# Fitting an antibody to a cofactor biosynthesis protein, swap by swap

How can one binding surface satisfy charged side chains, greasy patches and bare backbone at once? Each polar group it buries must give up water, and each nonpolar group must find room. That is the problem posed by our target, a dinitrogenase iron-molybdenum cofactor biosynthesis domain-containing protein from Chloroflexota.

Target sequence: MATLKIAVATADGERLTAHFGETPWYEVFTIEDGKIVARERRAKPYHDDHDHEPGAHAGEHRHGGGGRNFFEPIQDCQILIAGGMGERAYEWAKSLGLEVYLTKGKVEEVVQAYLDGTLQHDPRRVHRSHH

Starting antibody Fv: VH: EVQLVESGGGLIQPGGSLRLSCVVSGFNIDLSKMSWIRQAPGKGLEWVSVIDLVGRASYADSVKGRFTISRDSSQNTLYLQMNSLRAEDTAVYYCARTLPVNNAWGQGTLVTVSS VL: DIQMTQSPSPLSASVGDRVTITCQASQDIYKYLNWYQQKPGKAPKLLIHDAKFLQAGVPSRFSGSGSGTDFTFTISSLQPEDIATYYCQQDLEYPLTFGGGTKVEIK

The two are predicted to dock like this:
């Protein structure tokens, strides 16, 4: 029986956050027979708000190394739940085979809602990157 | 290499039953949404059913209550049980994984419902 | 159910022509619109997902645009191998629904 893994982007392990690029953690839930059997936290590459300060040096890399591969830590997951994403990151996740749900709420509640079949994806939480 | 191979089509009388199989290799059927899509001869495509990663199924209204999608994880096989068949169910039936990055379709199997 | 209305059908054009196919949804589907190509005797092949994103290996002469209810599929310079039927399909909600198809022929 295959093992399903669900990743939830979060800043505090308790609630979803609106800005995927700024979120430093994933909570990864392992599902067997429709039930949560494990939960672990994984570090996620992210943008720091301080990157918007005037005079920031060109080429300075944000957290997570040289390339912002937001999805490297969750290559073993099938489902990504987050509070909101830019269009580029959203399409990147889908191109890697992730099924993405954008919503609000508490981490455990959204995972259970997915398992119960009641989790709703909100298309408006895909943020336009430009124009 | 990804392969989806449908079988079980054939000629059947109205009111009859048929079970379609789709044997999958190259990926784990439990970790993808899997769909049946059909195409009546000379007509367009019609989505029939999907099964999701936790085993929940959805159906087109035209088949709801008559068709059942299921899977066998140990054989990596998708099924469509078709009961109370009607002439309008005559079509080529495709098994498909419909995710963008790994969109993949079988060759189809023909179901003909005729007296 | 979300109904998808596709036009024109059929369509005849010459090699090198710009071909445009339109698809109209009965309600807002945001950008959740896919384009499939089906050649005679073959299974459909996904060309474009989420209105404008080309699948790997799809030639750049194919493009898509639109959001909401009005979507456009374009072949910038029709080639002989592009003879096929093209389908739009909404991917917002079940039941998933296809347009009626546009058969593209060389005249």
């Amino acid at each position: 029986m295959a093992t399903l893994k669900i990743a939830v982007a979060t800043a505090d392990g308790e609630r979803l956050t609106a800005h995927f690029g700024e979120t430093p953690w994933y909570e990864v839930f392992t599902i067997e027979d429709g039930k949560i059997v494990a939960r672990e936290r994984r570090a996620k590459p992210y943008h720091d708000d301080h990157d918007h300060e005037p005079g920031a040096h060109a080429g300075e890399h944000r957290h997570g190394g040289g390339g912002r591969n937001f999805f490297e830590p969750i290559q073993d997951c099938q489902i990504l739940i987050a509070g909101g994403m830019g269009e580029r990151a959203y399409e990147w996740a889908k191109s890697l085979g992730l099924e993405v749900y954008l919503t609000k709420g508490k981490v455990e509640e959204v995972v259970q809602a997915y398992l119960d079949g009641t989790l709703q994806h909100d298309p408006r939480r895909v943020h336009r990157s430009h124009h | 290499e990804v392969q989806l191979v449908e079988s079980g089509g054939g000629l059947i009388q109205p009111g009859g039953s048929l079970r379609l199989s789709c044997v999958v290799s190259g990926f784990n059927i439990d970790l993808s949404k899997m769909s049946w899509i059909r195409q009546a001869p000379g007509k367009g495509l019609e989505w029939v059913s999907v099964i999701d990663l936790v085993g929940r199924a959805s159906y087109a209204d035209s088949v709801k209550g008559r068709f059942t999608i299921s899977r066998d994880s140990s054989q990596n096989t998708l099924y469509l049980q078709m009961n109370s068949l009607r002439a309008e169910d005559t079509a080529v039936y495709y098994c498909a994984r419909t995710l963008p990055v790994n969109n993949a379709w079988g060759q189809g199997t023909l179901v003909t419902v005729s007296s | 159910d979300i109904q998808m209305t596709q036009s024109p059908s059929p369509l005849s054009a010459s090699v090198g022509d710009r071909v445009t196919i339109t698809c109209q949804a009965s309600q807002d589907i945001y950008k959740y619109l896919n384009w499939y190509q089906q050649k005679p005797g073959k299974a459909p092949k996904l060309l474009i997902h989420d209105a404008k994103f080309l699948q790997a290996g799809v030639p750049s002469r194919f493009s898509g645009s639109g959001s909401g209810t009005d979507f456009t599929f374009t072949i910038s310079s029709l080639q002989p191998e592009d003879i096929a039927t093209y389908y739009c399909q909404q991917d917002l909600e079940y039941p998933l629904t296809f347009g009626g198809g546009t058969k593209v022929e060389i005249k």

All structures and binding changes here come from computation, and none has been measured. H: and L: mark the binder's heavy and light chains, target residues carry no prefix, and numbering runs sequentially along each chain. Each mutant is made from, and compared with, the incumbent: the best design so far.

## H:R56I and L:F53L

True or false: the H:R56I, L:F53L mutant is predicted to bind less tightly than the starting design.

Prediction: True, far less tightly, so the start remains the incumbent. H:R56 hydrogen-bonds to the backbone of Y114 and L115, which an isoleucine side chain cannot do, and L:F53 rests against E91. The mutant cannot be placed reliably, so the cause is uncertain.

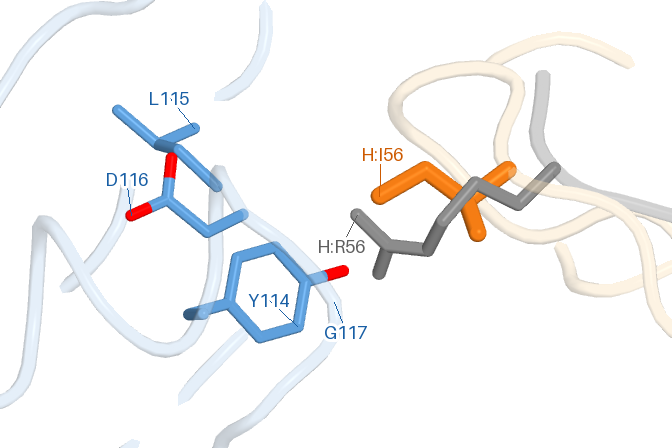
H:R56I beside Y114, L115, D116 and G117, with the old side chain gray, the new one orange and target residues blue. The close-ups each come from a single predicted structure, whose polar contacts are dashed; the description keeps to bonds found in a majority of the models.

## H:D30I

How does H:D30I affect the computed thermodynamic favorability of binding?

Prediction: It falls steeply, and the swap is dropped. This CDR-H1 aspartate only grazes M1 and A2, whereas isoleucine settles against A2. The closer contact does not explain the loss.

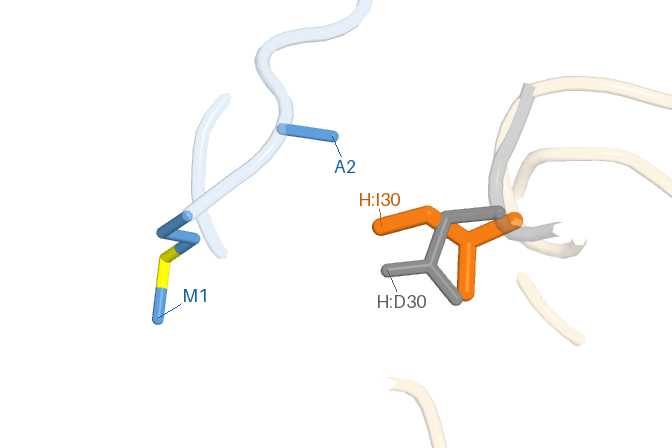
H:D30I beside M1 and A2.

## H:L53P, H:L99N and H:N102R

Hypothetically, would H:L53P, H:L99N and H:N102R make binding worse or better?

Prediction: Neither, so the incumbent stays. Proline in CDR-H2 keeps leucine's contact with L4 but loses Q78 and I79. In CDR-H3, H:N99 and H:R102 gain hydrogen bonds to the backbone of G97 and L96, respectively. Elsewhere, L:H49 loses its bond to E91. Gains and losses may cancel.

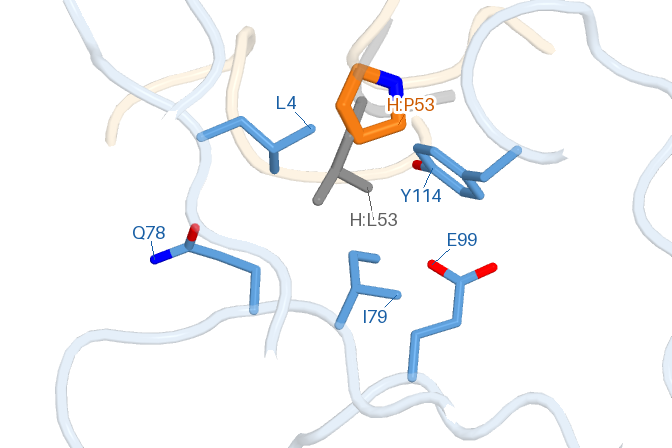
H:L53P with L4, Q78, I79, E99 and Y114.

## H:K33Y and L:Y30Q

You are deciding whether to order the H:K33Y, L:Y30Q mutant. Should you expect better or worse binding?

Prediction: Far worse, and neither swap is kept. Tyrosine removes the charge behind H:K33's salt bridge to E99, and glutamine removes the ring that L:Y30 lays against P123. No dependable bound arrangement emerges, and either swap could be responsible.

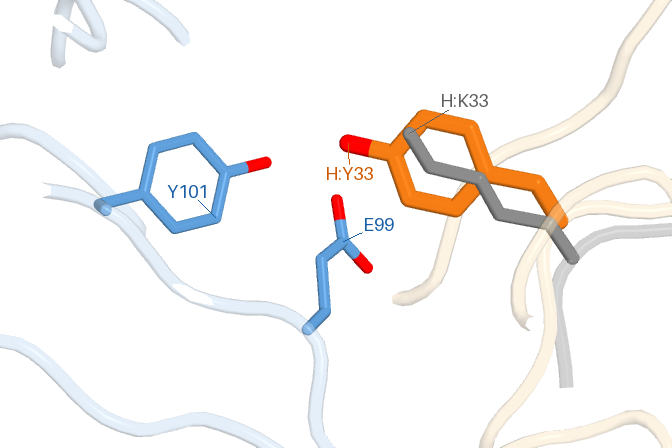
H:K33Y laid onto the earlier design's pose, near E99 and Y101.

## H:R56I, H:N102R and L:F53L

True or false: with H:R56I, H:N102R and L:F53L, modelled binding is weaker than the incumbent's.

Prediction: False; it is tighter, and this mutant becomes the incumbent. H:I56 trades arginine's backbone bonds for contact with D116, L:L53 still meets E91, and H:R102 just brushes L96. Nearby, H:L31 gains L4 and H:V54 gains Y114.

Only H:N102R separates this mutant from the first, so it makes the difference in this background, although its faint contact does not show how.

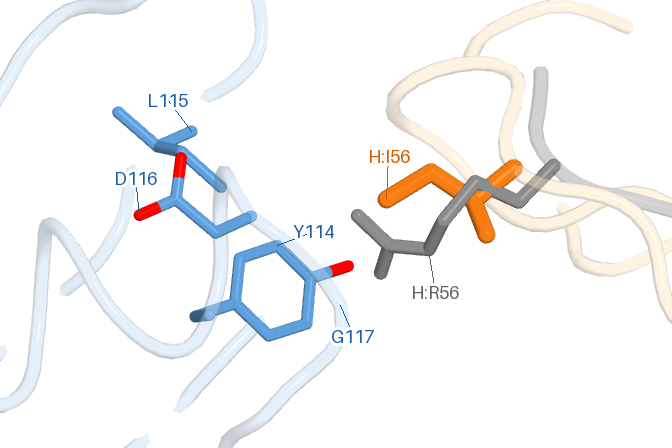
H:R56I beside Y114, L115, D116 and G117.

## H:V101M

What does H:V101M do to the predicted favorability of binding?

Prediction: It drops sharply, so valine stays. In CDR-H3, valine nestles against S95 and G97. Methionine meets K94 and S95, while the H:K33 bridge to E99 and the H:V54 contact with Y114 disappear. The longer side chain may push its neighbors out of place.

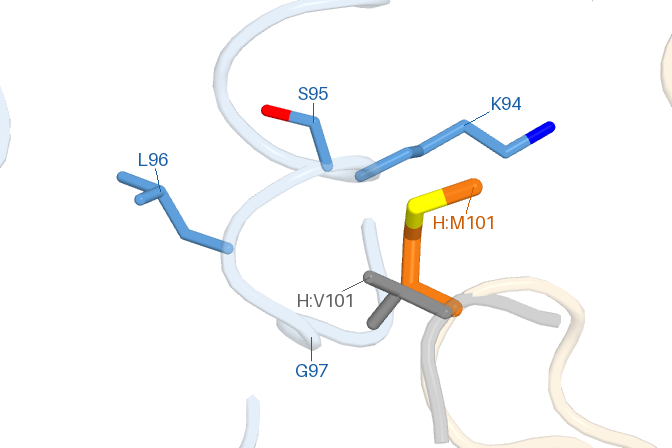
H:V101M beside K94, S95, L96 and G97.

## H:L53P and L:Y32E

Would H:L53P with L:Y32E be expected to weaken binding or strengthen it?

Prediction: Strengthen it, and both swaps carry forward. In CDR-L1, tyrosine lies against Y90, H121 and P123. Glutamate gives up that packing and a hydrogen bond to H121, but still bonds to Y90 and adds a salt bridge to K94. Proline again retains only L4. Charge pairing plausibly helps, though the swaps are not separated here.

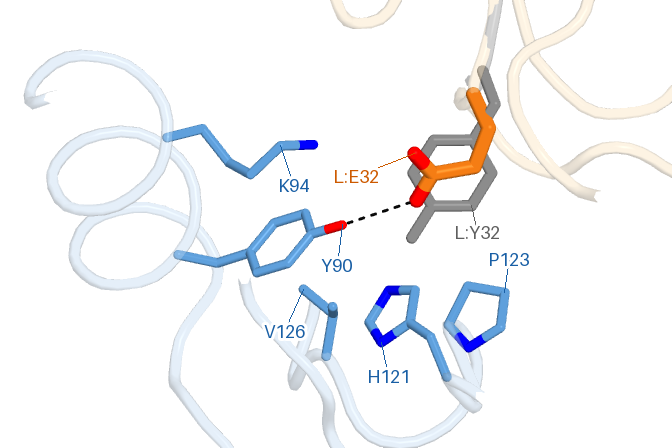
L:Y32E among Y90, K94, H121, P123 and V126.

## H:I56R, L:E32Y and L:L53H

Suppose you might order H:I56R, L:E32Y and L:L53H together. Is predicted binding better or worse?

Prediction: Worse, so the incumbent holds. Arginine regains a bond to the L115 backbone, tyrosine recovers H121 and P123, and histidine hydrogen-bonds to E91. However, the salt bridges from L:E32 to K94 and from L:K52 to E91 vanish. They may be worth more on this charged helix than the added hydrogen bonds.

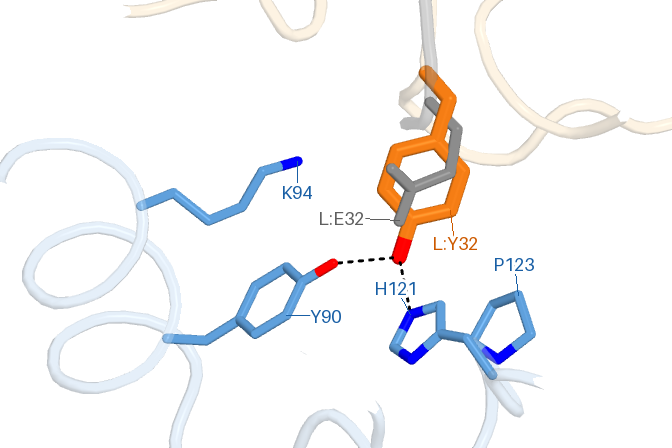
L:E32Y among Y90, K94, H121 and P123.

## H:L31S, H:R102I and L:L92V

True or false: H:L31S, H:R102I and L:L92V together loosen computed binding.

Prediction: True, greatly, and all are discarded. Small, polar serine loses H:L31's hold on A2, L4 and Q78, and isoleucine loses H:R102's contact with G97. L:V92 keeps P123 and adds H121. The binder also shifts on the target, making blame hard to assign.

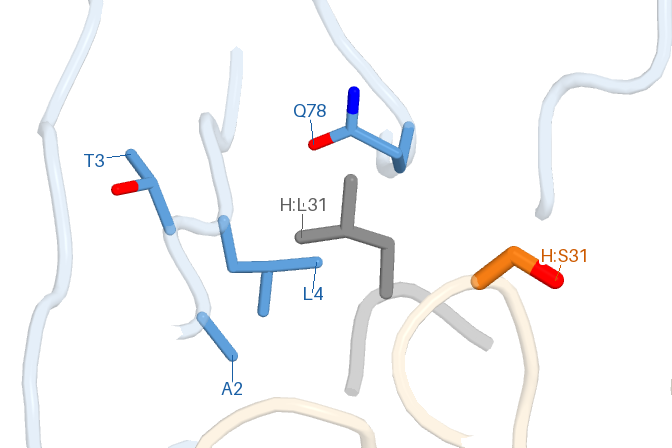
H:L31S beside A2, T3, L4 and Q78.

## H:K33A and L:K52L

How does the modelled favorability of binding respond to H:K33A and L:K52L?

Prediction: It goes down, so both lysines stay. H:K33 pairs with E99 and L:K52 with E91. Alanine makes no lasting contact, and leucine hardly reaches E91. Lost charge pairing is the likely cause, though each swap's share is unknown.

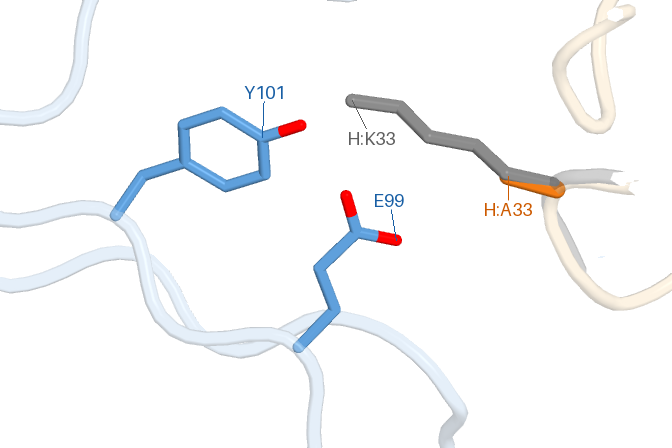
H:K33A near E99 and Y101.

## L:L96I

Hypothetically, would L:L96I make this a worse binder or a better one?

Prediction: Neither, and leucine is retained. Neither isomer steadily engages the target from this CDR-L3 position. Elsewhere, H:V54 regains Y114, while H:L99 and H:R102 lose contact with E99 and G97.

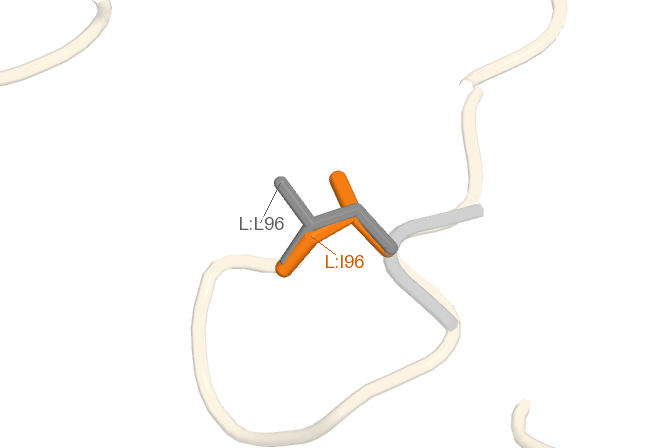
L:L96I, with no target residue close enough to draw.

## H:V101Q and H:R102E

You are weighing an order for H:V101Q with H:R102E. Should you expect binding to improve or drop?

Prediction: It drops a long way, and the incumbent stands. Glutamine spreads beyond valine's S95 contact to L96 and G97, glutamate only skims G97 where arginine rests against it, and H:I56 loses D116. Crowding at H:101 would fit the methionine result, but the charge reversal could also matter.

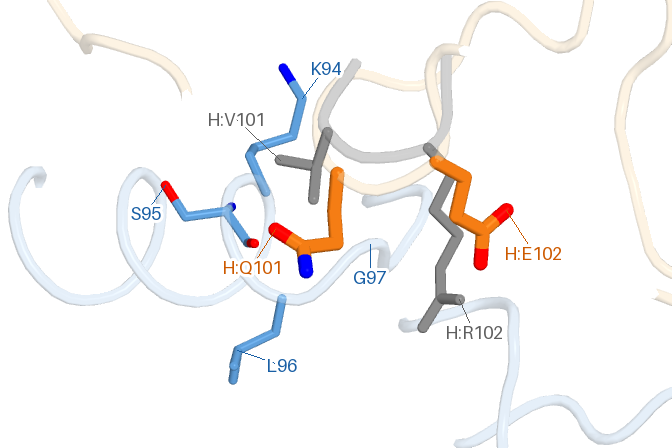
H:V101Q and H:R102E beside K94, S95, L96 and G97.

## H:L31S, L:Y30H and L:L92F

True or false: the H:L31S, L:Y30H, L:L92F mutant is expected to bind less tightly than the incumbent.

Prediction: True, by a wide margin, so it is set aside. In the incumbent, H:L31 covers A2, L4 and Q78, while L:Y30 and L:L92 meet P123. The mutant's placement is too uncertain to reveal new contacts. H:L31S again accompanies a large loss, which is suggestive but does not isolate it.

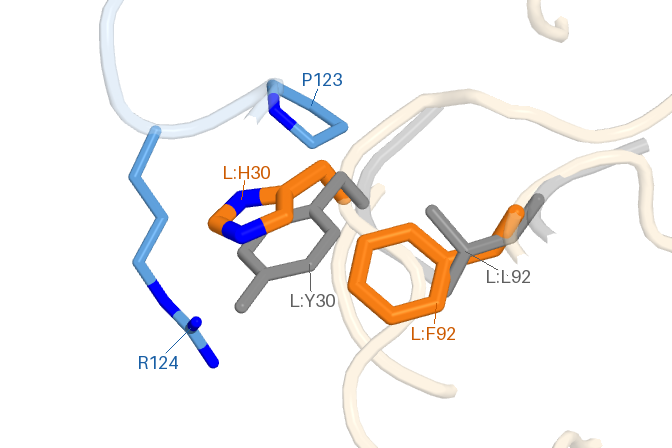
L:Y30H and L:L92F near P123 and R124.

## H:D52T

How is the computed favorability of binding affected by H:D52T?

Prediction: It goes up, giving a new incumbent. This CDR-H2 aspartate has no stable partner on the target, and threonine merely grazes Y114. Around it, H:V54 gains Y114 and H:I56 gains G117. Farther off, L:Y30 bonds to E87, while contacts with Q78, G97 and R124 are lost. Removing a charge may let the loop settle more comfortably.

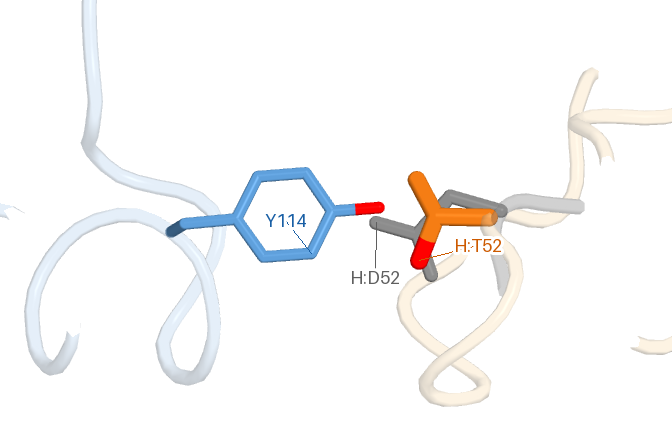
H:D52T near Y114.

## H:I56L

Would H:I56L make predicted binding worse or better?

Prediction: Neither, so isoleucine remains. Leucine keeps the contact with D116 and loses G117, suggesting that this position tolerates either branching pattern.

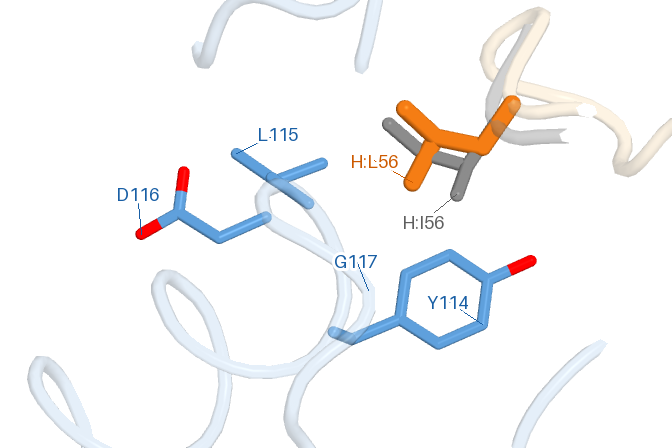
H:I56L beside Y114, L115, D116 and G117.

## H:L99N

If you order the H:L99N mutant, should you expect better or worse binding than the incumbent's?

Prediction: About the same, and the swap is not adopted. Leucine's packing against E99 gives way to a hydrogen bond to the G97 backbone, and L:L53 picks up S95. The exchange appears roughly even.

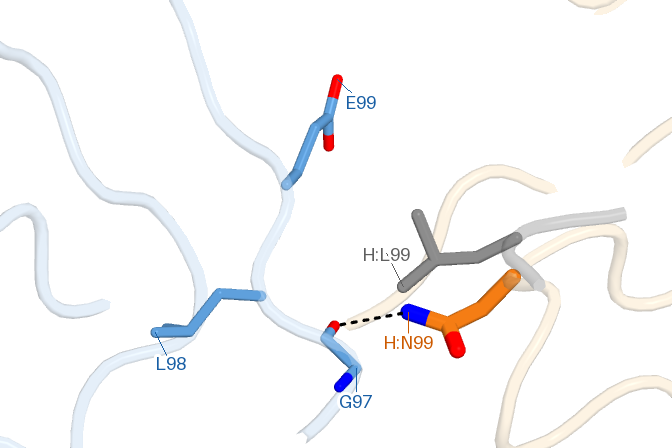
H:L99N beside G97, L98 and E99.

## What this target wants

The overall best design carries H:D52T, H:L53P, H:R56I, H:N102R, L:Y32E and L:F53L. It is predicted to bind far better than the start, with a confidently modelled interface.

Final sequence: VH: EVQLVESGGGLIQPGGSLRLSCVVSGFNIDLSKMSWIRQAPGKGLEWVSVITPVGIASYADSVKGRFTISRDSSQNTLYLQMNSLRAEDTAVYYCARTLPVRNAWGQGTLVTVSS VL: DIQMTQSPSPLSASVGDRVTITCQASQDIYKELNWYQQKPGKAPKLLIHDAKLLQAGVPSRFSGSGSGTDFTFTISSLQPEDIATYYCQQDLEYPLTFGGGTKVEIK

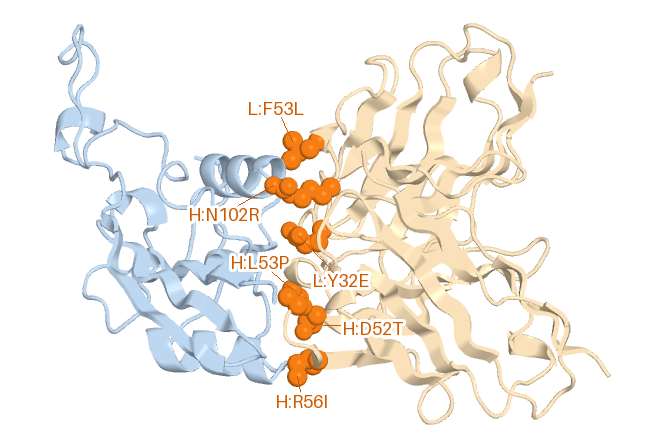
The whole final complex, with the target pale blue, the binder pale orange and side chains that differ from the start as orange spheres.

The predictions favor complementary charges: lysine at H:33 for E99, lysines at L:31 and L:52 for the E87 and E91 patch, and acidic residues at L:32 and L:50 for K94. Around these they favor fitted nonpolar contacts: H:L31 and H:P53 at L4, H:V54 and H:I56 along Y114 to G117, compact H:V101 at S95 and G97, and L:Y30 and L:L92 at P123.

Threonine at H:52 and, in the background that isolates it, arginine at H:102 are favored despite little direct contact. H:56 tolerates leucine and H:99 tolerates asparagine. The predictions argue against isoleucine at H:30 and a longer side chain at H:101. Less directly, through combined swaps, they also warn against shrinking H:L31 to serine or giving up the salt bridges.